The target was polyketide cyclase from Dietzia.

Target sequence: MHPCEPVGLDYTATARFRFSNSVDIPATPAQLFEIFLDADAWPRWAGVITKVVWTSDPPHGVGTTRTVHMLGGLVGDEEFLAWETGRHMAFRFTACSLRAVRAFAEAYDIEPTDRGCRLTWTLALHGNAPTNLSLTVVRPVMNLLFRRFLRTLAALAAERYAGRAG

Starting binder sequence: EEEEEEEEEEEEEEELIEIVLDAVADKIDSDDVKKKIKKKLKKALKKDDADEILKFLRSIFADEEGEGLFLGFKVLIIAKMMQ

The predicted pose of the binder on its target:
Amino acid sequence: MHPCEPVGLDYTATARFRFSNSVDIPATPAQLFEIFLDADAWPRWAGVITKVVWTSDPPHGVGTTRTVHMLGGLVGDEEFLAWETGRHMAFRFTACSLRAVRAFAEAYDIEPTDRGCRLTWTLALHGNAPTNLSLTVVRPVMNLLFRRFLRTLAALAAERYAGRAG
Amino acid sequence: EEEEEEEEEEEEEEELIEIVLDAVADKIDSDDVKKKIKKKLKKALKKDDADEILKFLRSIFADEEGEGLFLGFKVLIIAKMMQ
Repeated sequence: MHPCEPVGLDYTATARFRFSNSVDIPATPAQLFEIFLDADAWPRWAGVITKVVWTSDPPHGVGTTRTVHMLGGLVGDEEFLAWETGRHMAFRFTACSLRAVRAFAEAYDIEPTDRGCRLTWTLALHGNAPTNLSLTVVRPVMNLLFRRFLRTLAALAAERYAGRAG
Repeated sequence: EEEEEEEEEEEEEEELIEIVLDAVADKIDSDDVKKKIKKKLKKALKKDDADEILKFLRSIFADEEGEGLFLGFKVLIIAKMMQ
């Protein structure tokens, strides 16, 4: 594990590579946050993730930590920078198994809608020169991939909560 | 169908392979080595074998350079798996 640059909340707006995508979720904001709290749900929708482990004690909030395992043996240690249940959460990597990743952060913004909520998911990162070159090449595919993850998240939410809403 | 999406992914695959070959040319000027590298990367990508790609890139580059070159291929493999 290698330390990452300790970025703040503003990094999700200022990072060299920034991916922001939205989806309508057929679940309430509170229900969507229940999915985010469920460590076993993450691999079901965020297909890069293989395992999530909460590494700090509940209750969760700012300063909460977790470790995320990803395809290709990639591991990230995360620290939450913002936590507003049903509205917003954000975290950064404090360490990464790949030294090539210099900084990474994510933000989740949730707005209620007539049929559930709308999630905006923002990923922000930069790395060493070969990483930044690789990300430049695959940028369009990354947006497409993140939109697919969000559609899978919406389907998962429908599976878990559609009967409770109706 | 998703033909435009697959065509774009093939173009990006070719660009990433060329980035690797250009990086090797700066270090090893051999057409035979370049041909072997291209063949190995294409074979591993056809099998969606991200671990093999990372291992291979680490064997021919410094860890950080190989890791950076790997991340683009990882994105393409994940996108293919999600089809």

Every structure and outcome here reflects how a prediction model saw the interface, with nothing measured at the bench.

## Round 1: E67D

We began with E67D, which ranked worse than the starting design, our template. In binder helix 4, E67 had rested against target L98 and hydrogen-bonded to the backbone of R99 and A100. The variant could not be placed reliably, but aspartate keeps the charge while losing a carbon, so reach was probably the problem.

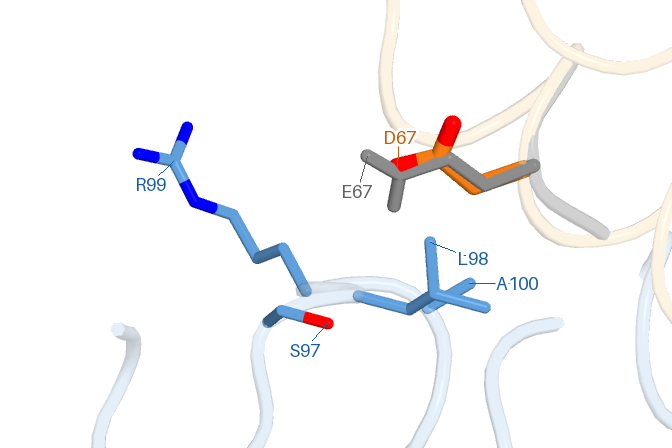
E67D beside target residues S97 to A100, with the old side chain gray, the new one orange and the target's residues blue. These views use one predicted model apiece and draw its polar contacts as dashes; some don't hold up in repeat predictions, and the text doesn't count them.

## Round 2: E5Y+I19W

With E5Y+I19W, predicted affinity fell sharply. In binder helix 1, E5 had touched target L144 and formed a salt bridge with R148, while I19 lay against target L133. The variant's pose was uncertain, and either the lost charge or the added aromatic bulk could have been responsible.

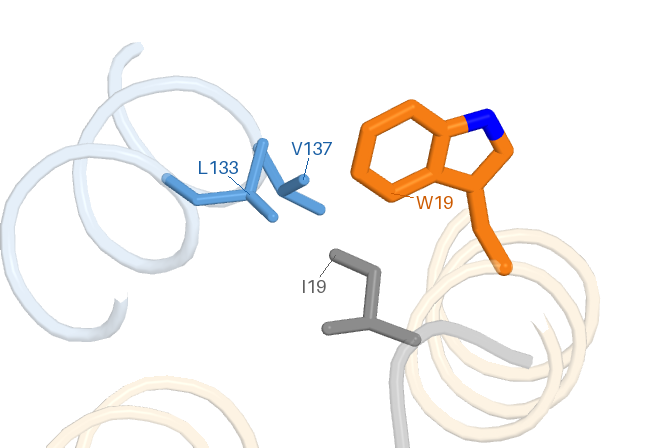
I19W laid onto the template's pose, near target L133 and V137.

## Round 3: L71A

The edit L71A ranked far worse. This binder leucine in helix 4 had sat against target L98, in a loop, and T131, in a helix. No dependable pose emerged, though alanine was presumably too small to bridge those surfaces.

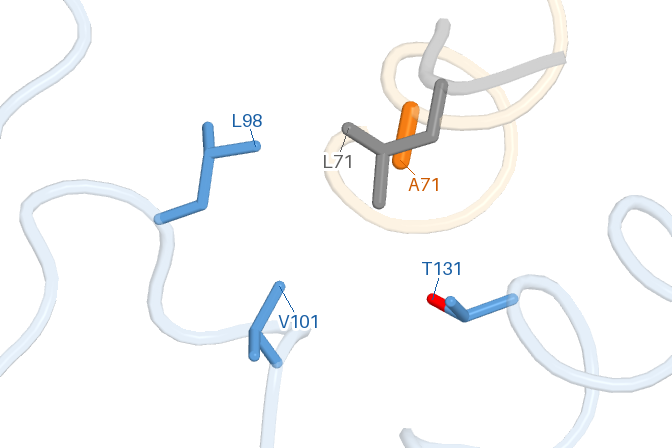
Binder edit L71A with target L98, V101 and T131.

## Round 4: L16I

L16I was predicted to be very harmful. From binder helix 1, L16 had met target S134 and V137. Isoleucine is just as large but branches nearer the backbone, which may have suited the helix or its fit less well. Without a trustworthy pose, the size of the loss went unexplained.

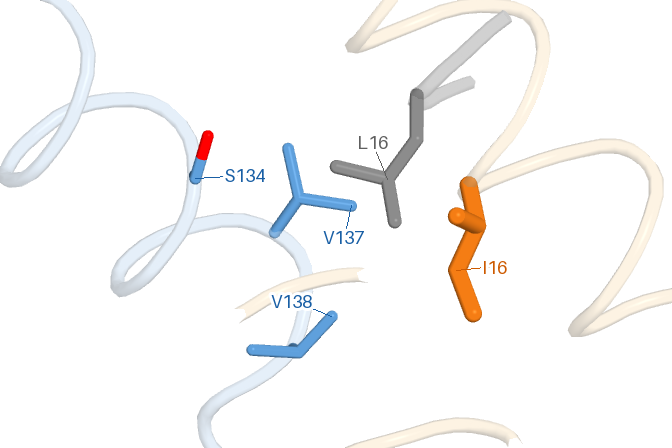
L16I overlaid on the template's pose, beside target S134, V137 and V138.

## Round 5: V75P

Next came V75P, and predicted affinity rose. In binder helix 4, valine had contacted target V138, V141 and M142; proline kept V138 and M142. Its compact, nonpolar ring suited that greasy patch, but the contacts alone did not explain the gain. Proline often bends a helix, and perhaps a local change of shape helped here. V75P joined the template.

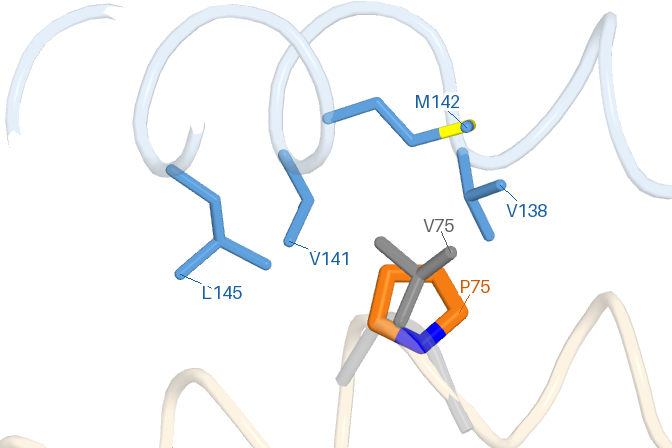
V75P with target V138, V141, M142 and L145.

## Round 6: K55S+I78T

The pair K55S+I78T ranked worse and was dropped. In binder helix 3, K55 had leaned on target G72, whereas serine only grazed G72 and G73. In helix 4, I78 had reached target V48, L71 and L145, and the smaller, more polar threonine retained only L145. Both edits thinned the interface, so either could have contributed.

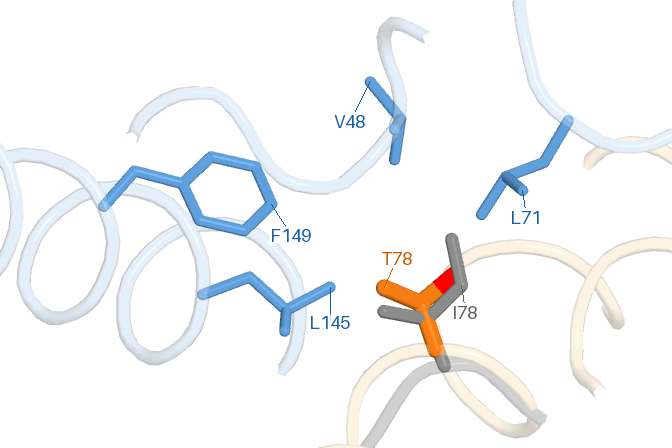
I78T among target V48, L71, L145 and F149.

## Round 7: K55F+G72I

Predicted affinity was far lower with K55F+G72I. Binder K55 had lain against the target's G72, while the binder's own G72, in helix 4, had brushed target S134 and V138. The variant had no reliable placement. Isoleucine may have crowded the target helix, or phenylalanine may have fitted the loop poorly.

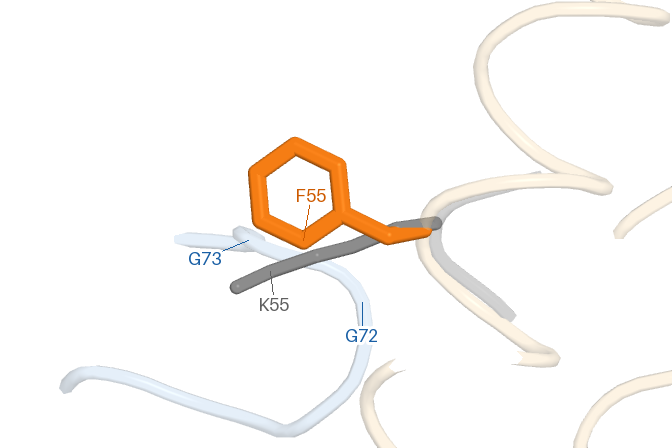
K55F next to target G72 and G73.

## Round 8: E64R+L71E

E64R+L71E ranked far below the template. In binder helix 4, E64 had touched target R99, formed a salt bridge with R102 and made a backbone hydrogen bond to N128. Arginine there would face like charges, while glutamate at binder position 71 would put a charge against hydrophobic target L98. Both were plausible penalties, but the pose was uncertain and their effects could not be separated.

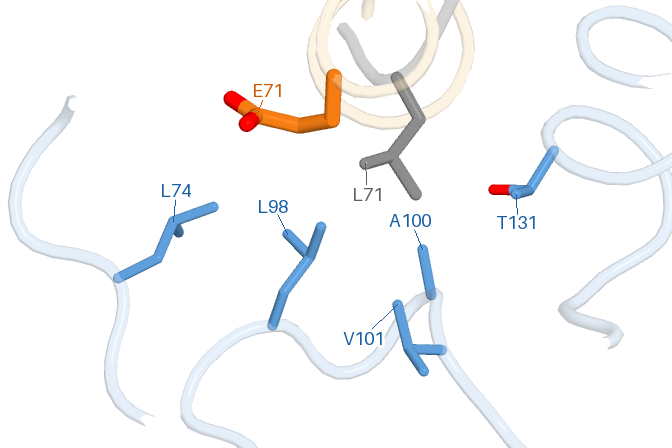
Binder edit L71E amid target L74, L98, A100, V101 and T131.

## Round 9: V24L

V24L left predicted affinity essentially unchanged. Neither valine nor leucine at this position in binder helix 1 made lasting contact with the target, which probably explained the indifference. The template stayed as it was.

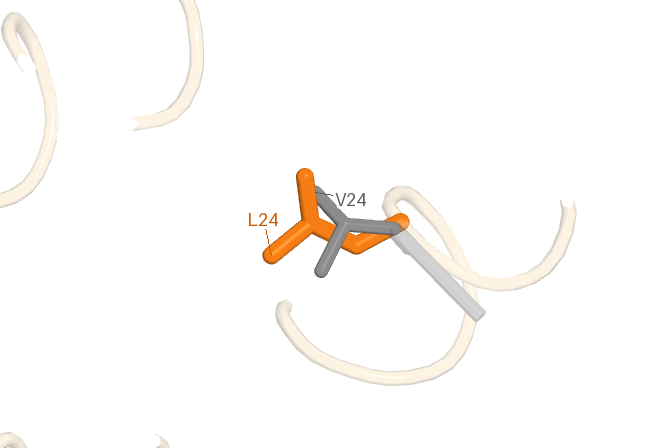
V24L, with no target residue close enough to be drawn.

## Round 10: G68R+K74R

When G68R+K74R was tried, predicted affinity fell steeply. In binder helix 4, G68 had made a backbone hydrogen bond to target S134, and K74 had rested on target L74. Such a close backbone approach may have left no room for arginine at 68, although paired edits and an unresolved pose left the cause open.

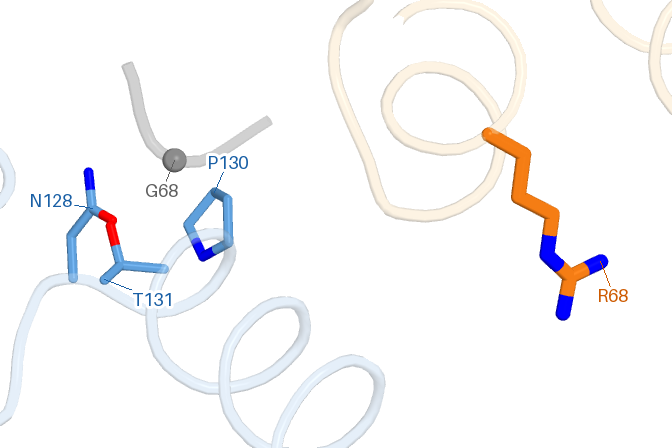
G68R superimposed on the template's pose, near target N128, P130 and T131.

## Round 11: L71V

Back at binder position 71, L71V ranked far worse. Leucine's contacts with target L98 and T131 gave way to an uncertain pose. Valine is also hydrophobic, so greasiness alone seemed insufficient. Together with the alanine and glutamate variants, this suggested a site that needed both leucine's length and its nonpolar character.

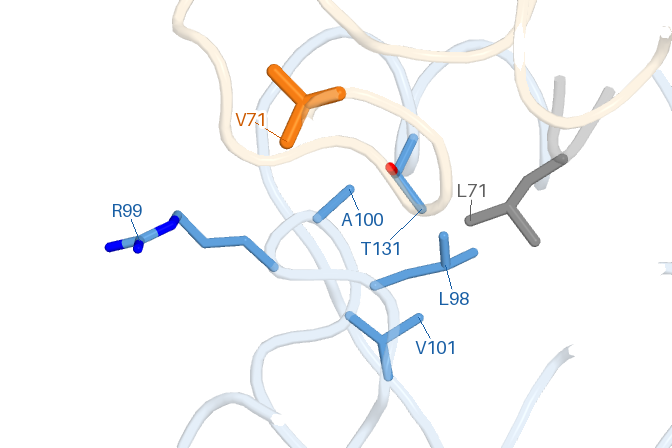
Binder edit L71V laid onto the template's pose, with target L98 to V101 and T131.

## Round 12: M82L

M82L gave a much lower predicted affinity. Near the end of binder helix 4, M82 had nestled against target R148 and F149, with a backbone hydrogen bond to R148. The variant could not be positioned with confidence. Methionine's flexible, sulfur-bearing chain may have fitted beside the aromatic ring in a way that branched leucine could not.

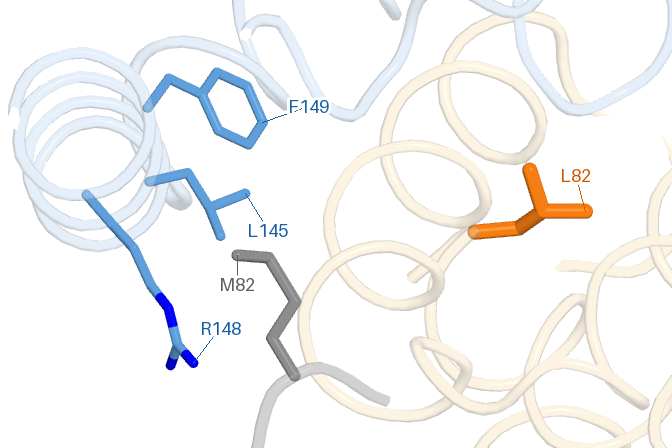
M82L overlaid on the template's pose, by target L145, R148 and F149.

## Round 13: V24L+E67Q

The combination V24L+E67Q was predicted to be helpful. Binder Q67 kept glutamate's contact with target L98 and its hydrogen bonds to the R99 and A100 backbone, and also pressed against A100. Binder L24 now reached target V137 and V138. Elsewhere in helix 1, E13 gained contact with target L144 and a salt bridge with R148, and L16 met target V141.

Since V24L alone had been neutral, E67Q appeared to matter, by itself or in partnership. Glutamine preserves the reach that aspartate lacked, suggesting that length counted for more than charge. Both edits entered the template.

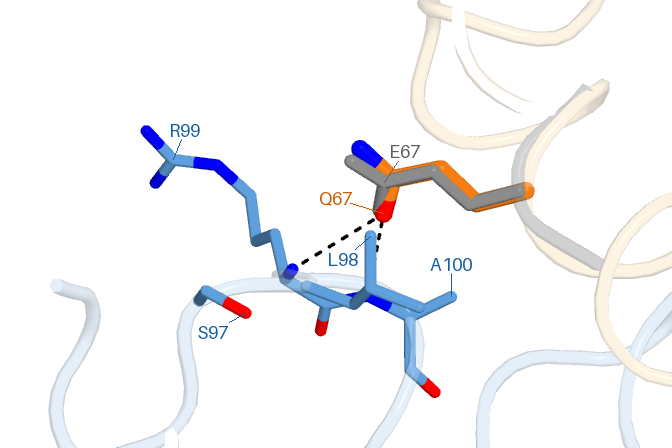
E67Q alongside target S97, L98, R99 and A100.

## Round 14: V20A+K74Y

With V20A+K74Y, the design ranked better. Binder K74 had touched only target L74; tyrosine added target V48 and L71 and hydrogen-bonded to the latter's backbone. A ring tipped with a hydroxyl seemed well matched to this hydrophobic patch with accessible backbone.

In binder helix 1, V20 had contacted target V137, V138 and V141, whereas alanine merely skimmed V137 and V141. Meanwhile, binder L71 gained target V101, binder L76 gained V138, and binder A79 lost L145. Tyrosine offered the more obvious explanation, but neither edit was tested alone. Both were carried forward.

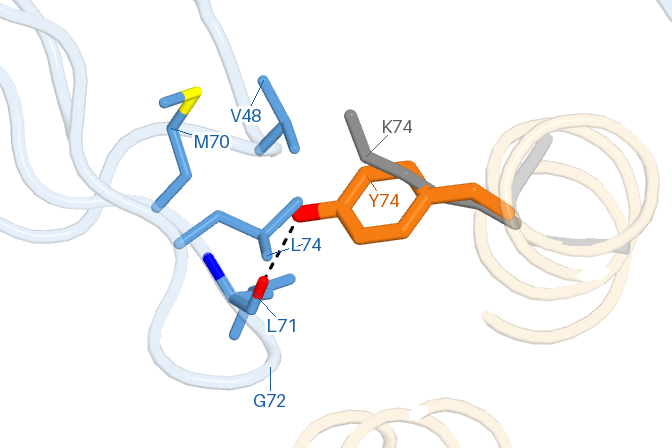
K74Y with target V48, M70, L71, G72 and L74.

## Round 15: L16M+L76F

Predicted affinity fell a long way with L16M+L76F. Binder L16 had lain against target P140 and V141, but methionine held no stable contact. In helix 4, F76 met target V138 and V141, as leucine had. Binder E13, I17 and L24 lost their respective contacts with target L144, V141 and V138, while binder L54 and M81 picked up target G72 and L71. Helix 1 seemed to have loosened from the target, which either edit could have caused, and neither was kept.

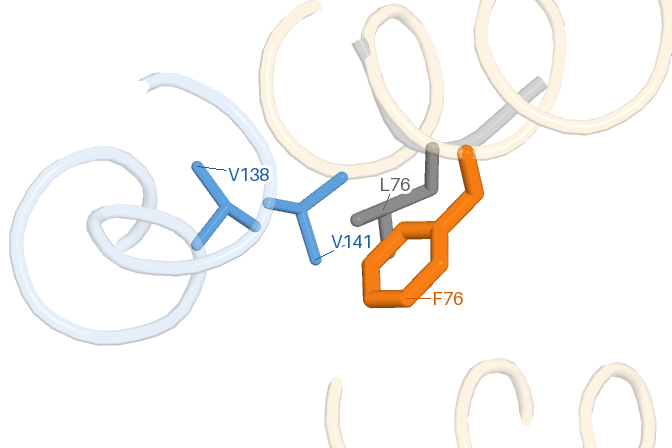
L76F beside target V138 and V141.

## The resulting design

The best design came from round 14. It carried V20A+V24L+E67Q+K74Y+V75P, ranked far better than the start, and had a confidently predicted interface.

Final binder sequence: EEEEEEEEEEEEEEELIEIALDALADKIDSDDVKKKIKKKLKKALKKDDADEILKFLRSIFADEEGQGLFLGFYPLIIAKMMQ

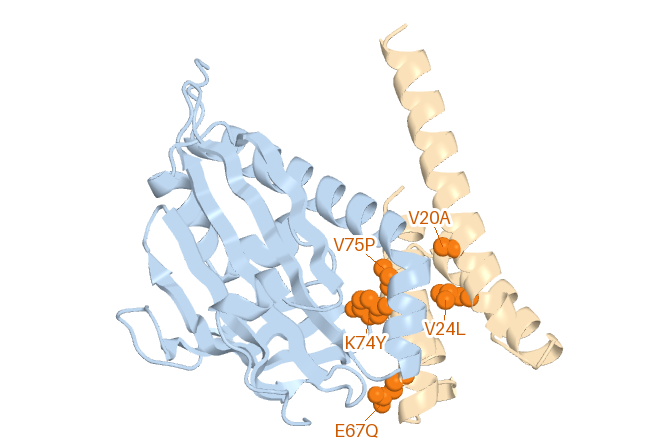
The whole final complex, with the target pale blue, the binder pale orange and side chains that differ from the start as orange spheres.

So what did this target want? The predictions favored an interface centered on binder helix 4. Its polar part used E64 opposite target R102 and a full-length hydrogen-bonding side chain, Q67, against the loop backbone. Its hydrophobic part used leucine at 71, proline at 75, isoleucine at 78 and methionine at 82, with tyrosine at 74 favored alongside alanine at 20. Helix 1 supported it through L16, I17 and L24 on the target's nonpolar helix face, plus E13's salt bridge to target R148.

The predictions disfavored shortening binder residues 67 or 71, and even the conservative swaps L16I and M82L. On the weaker evidence of paired edits, they also favored keeping glycine at 68 and 72, and avoiding a positive charge at 64 or a negative one at 71.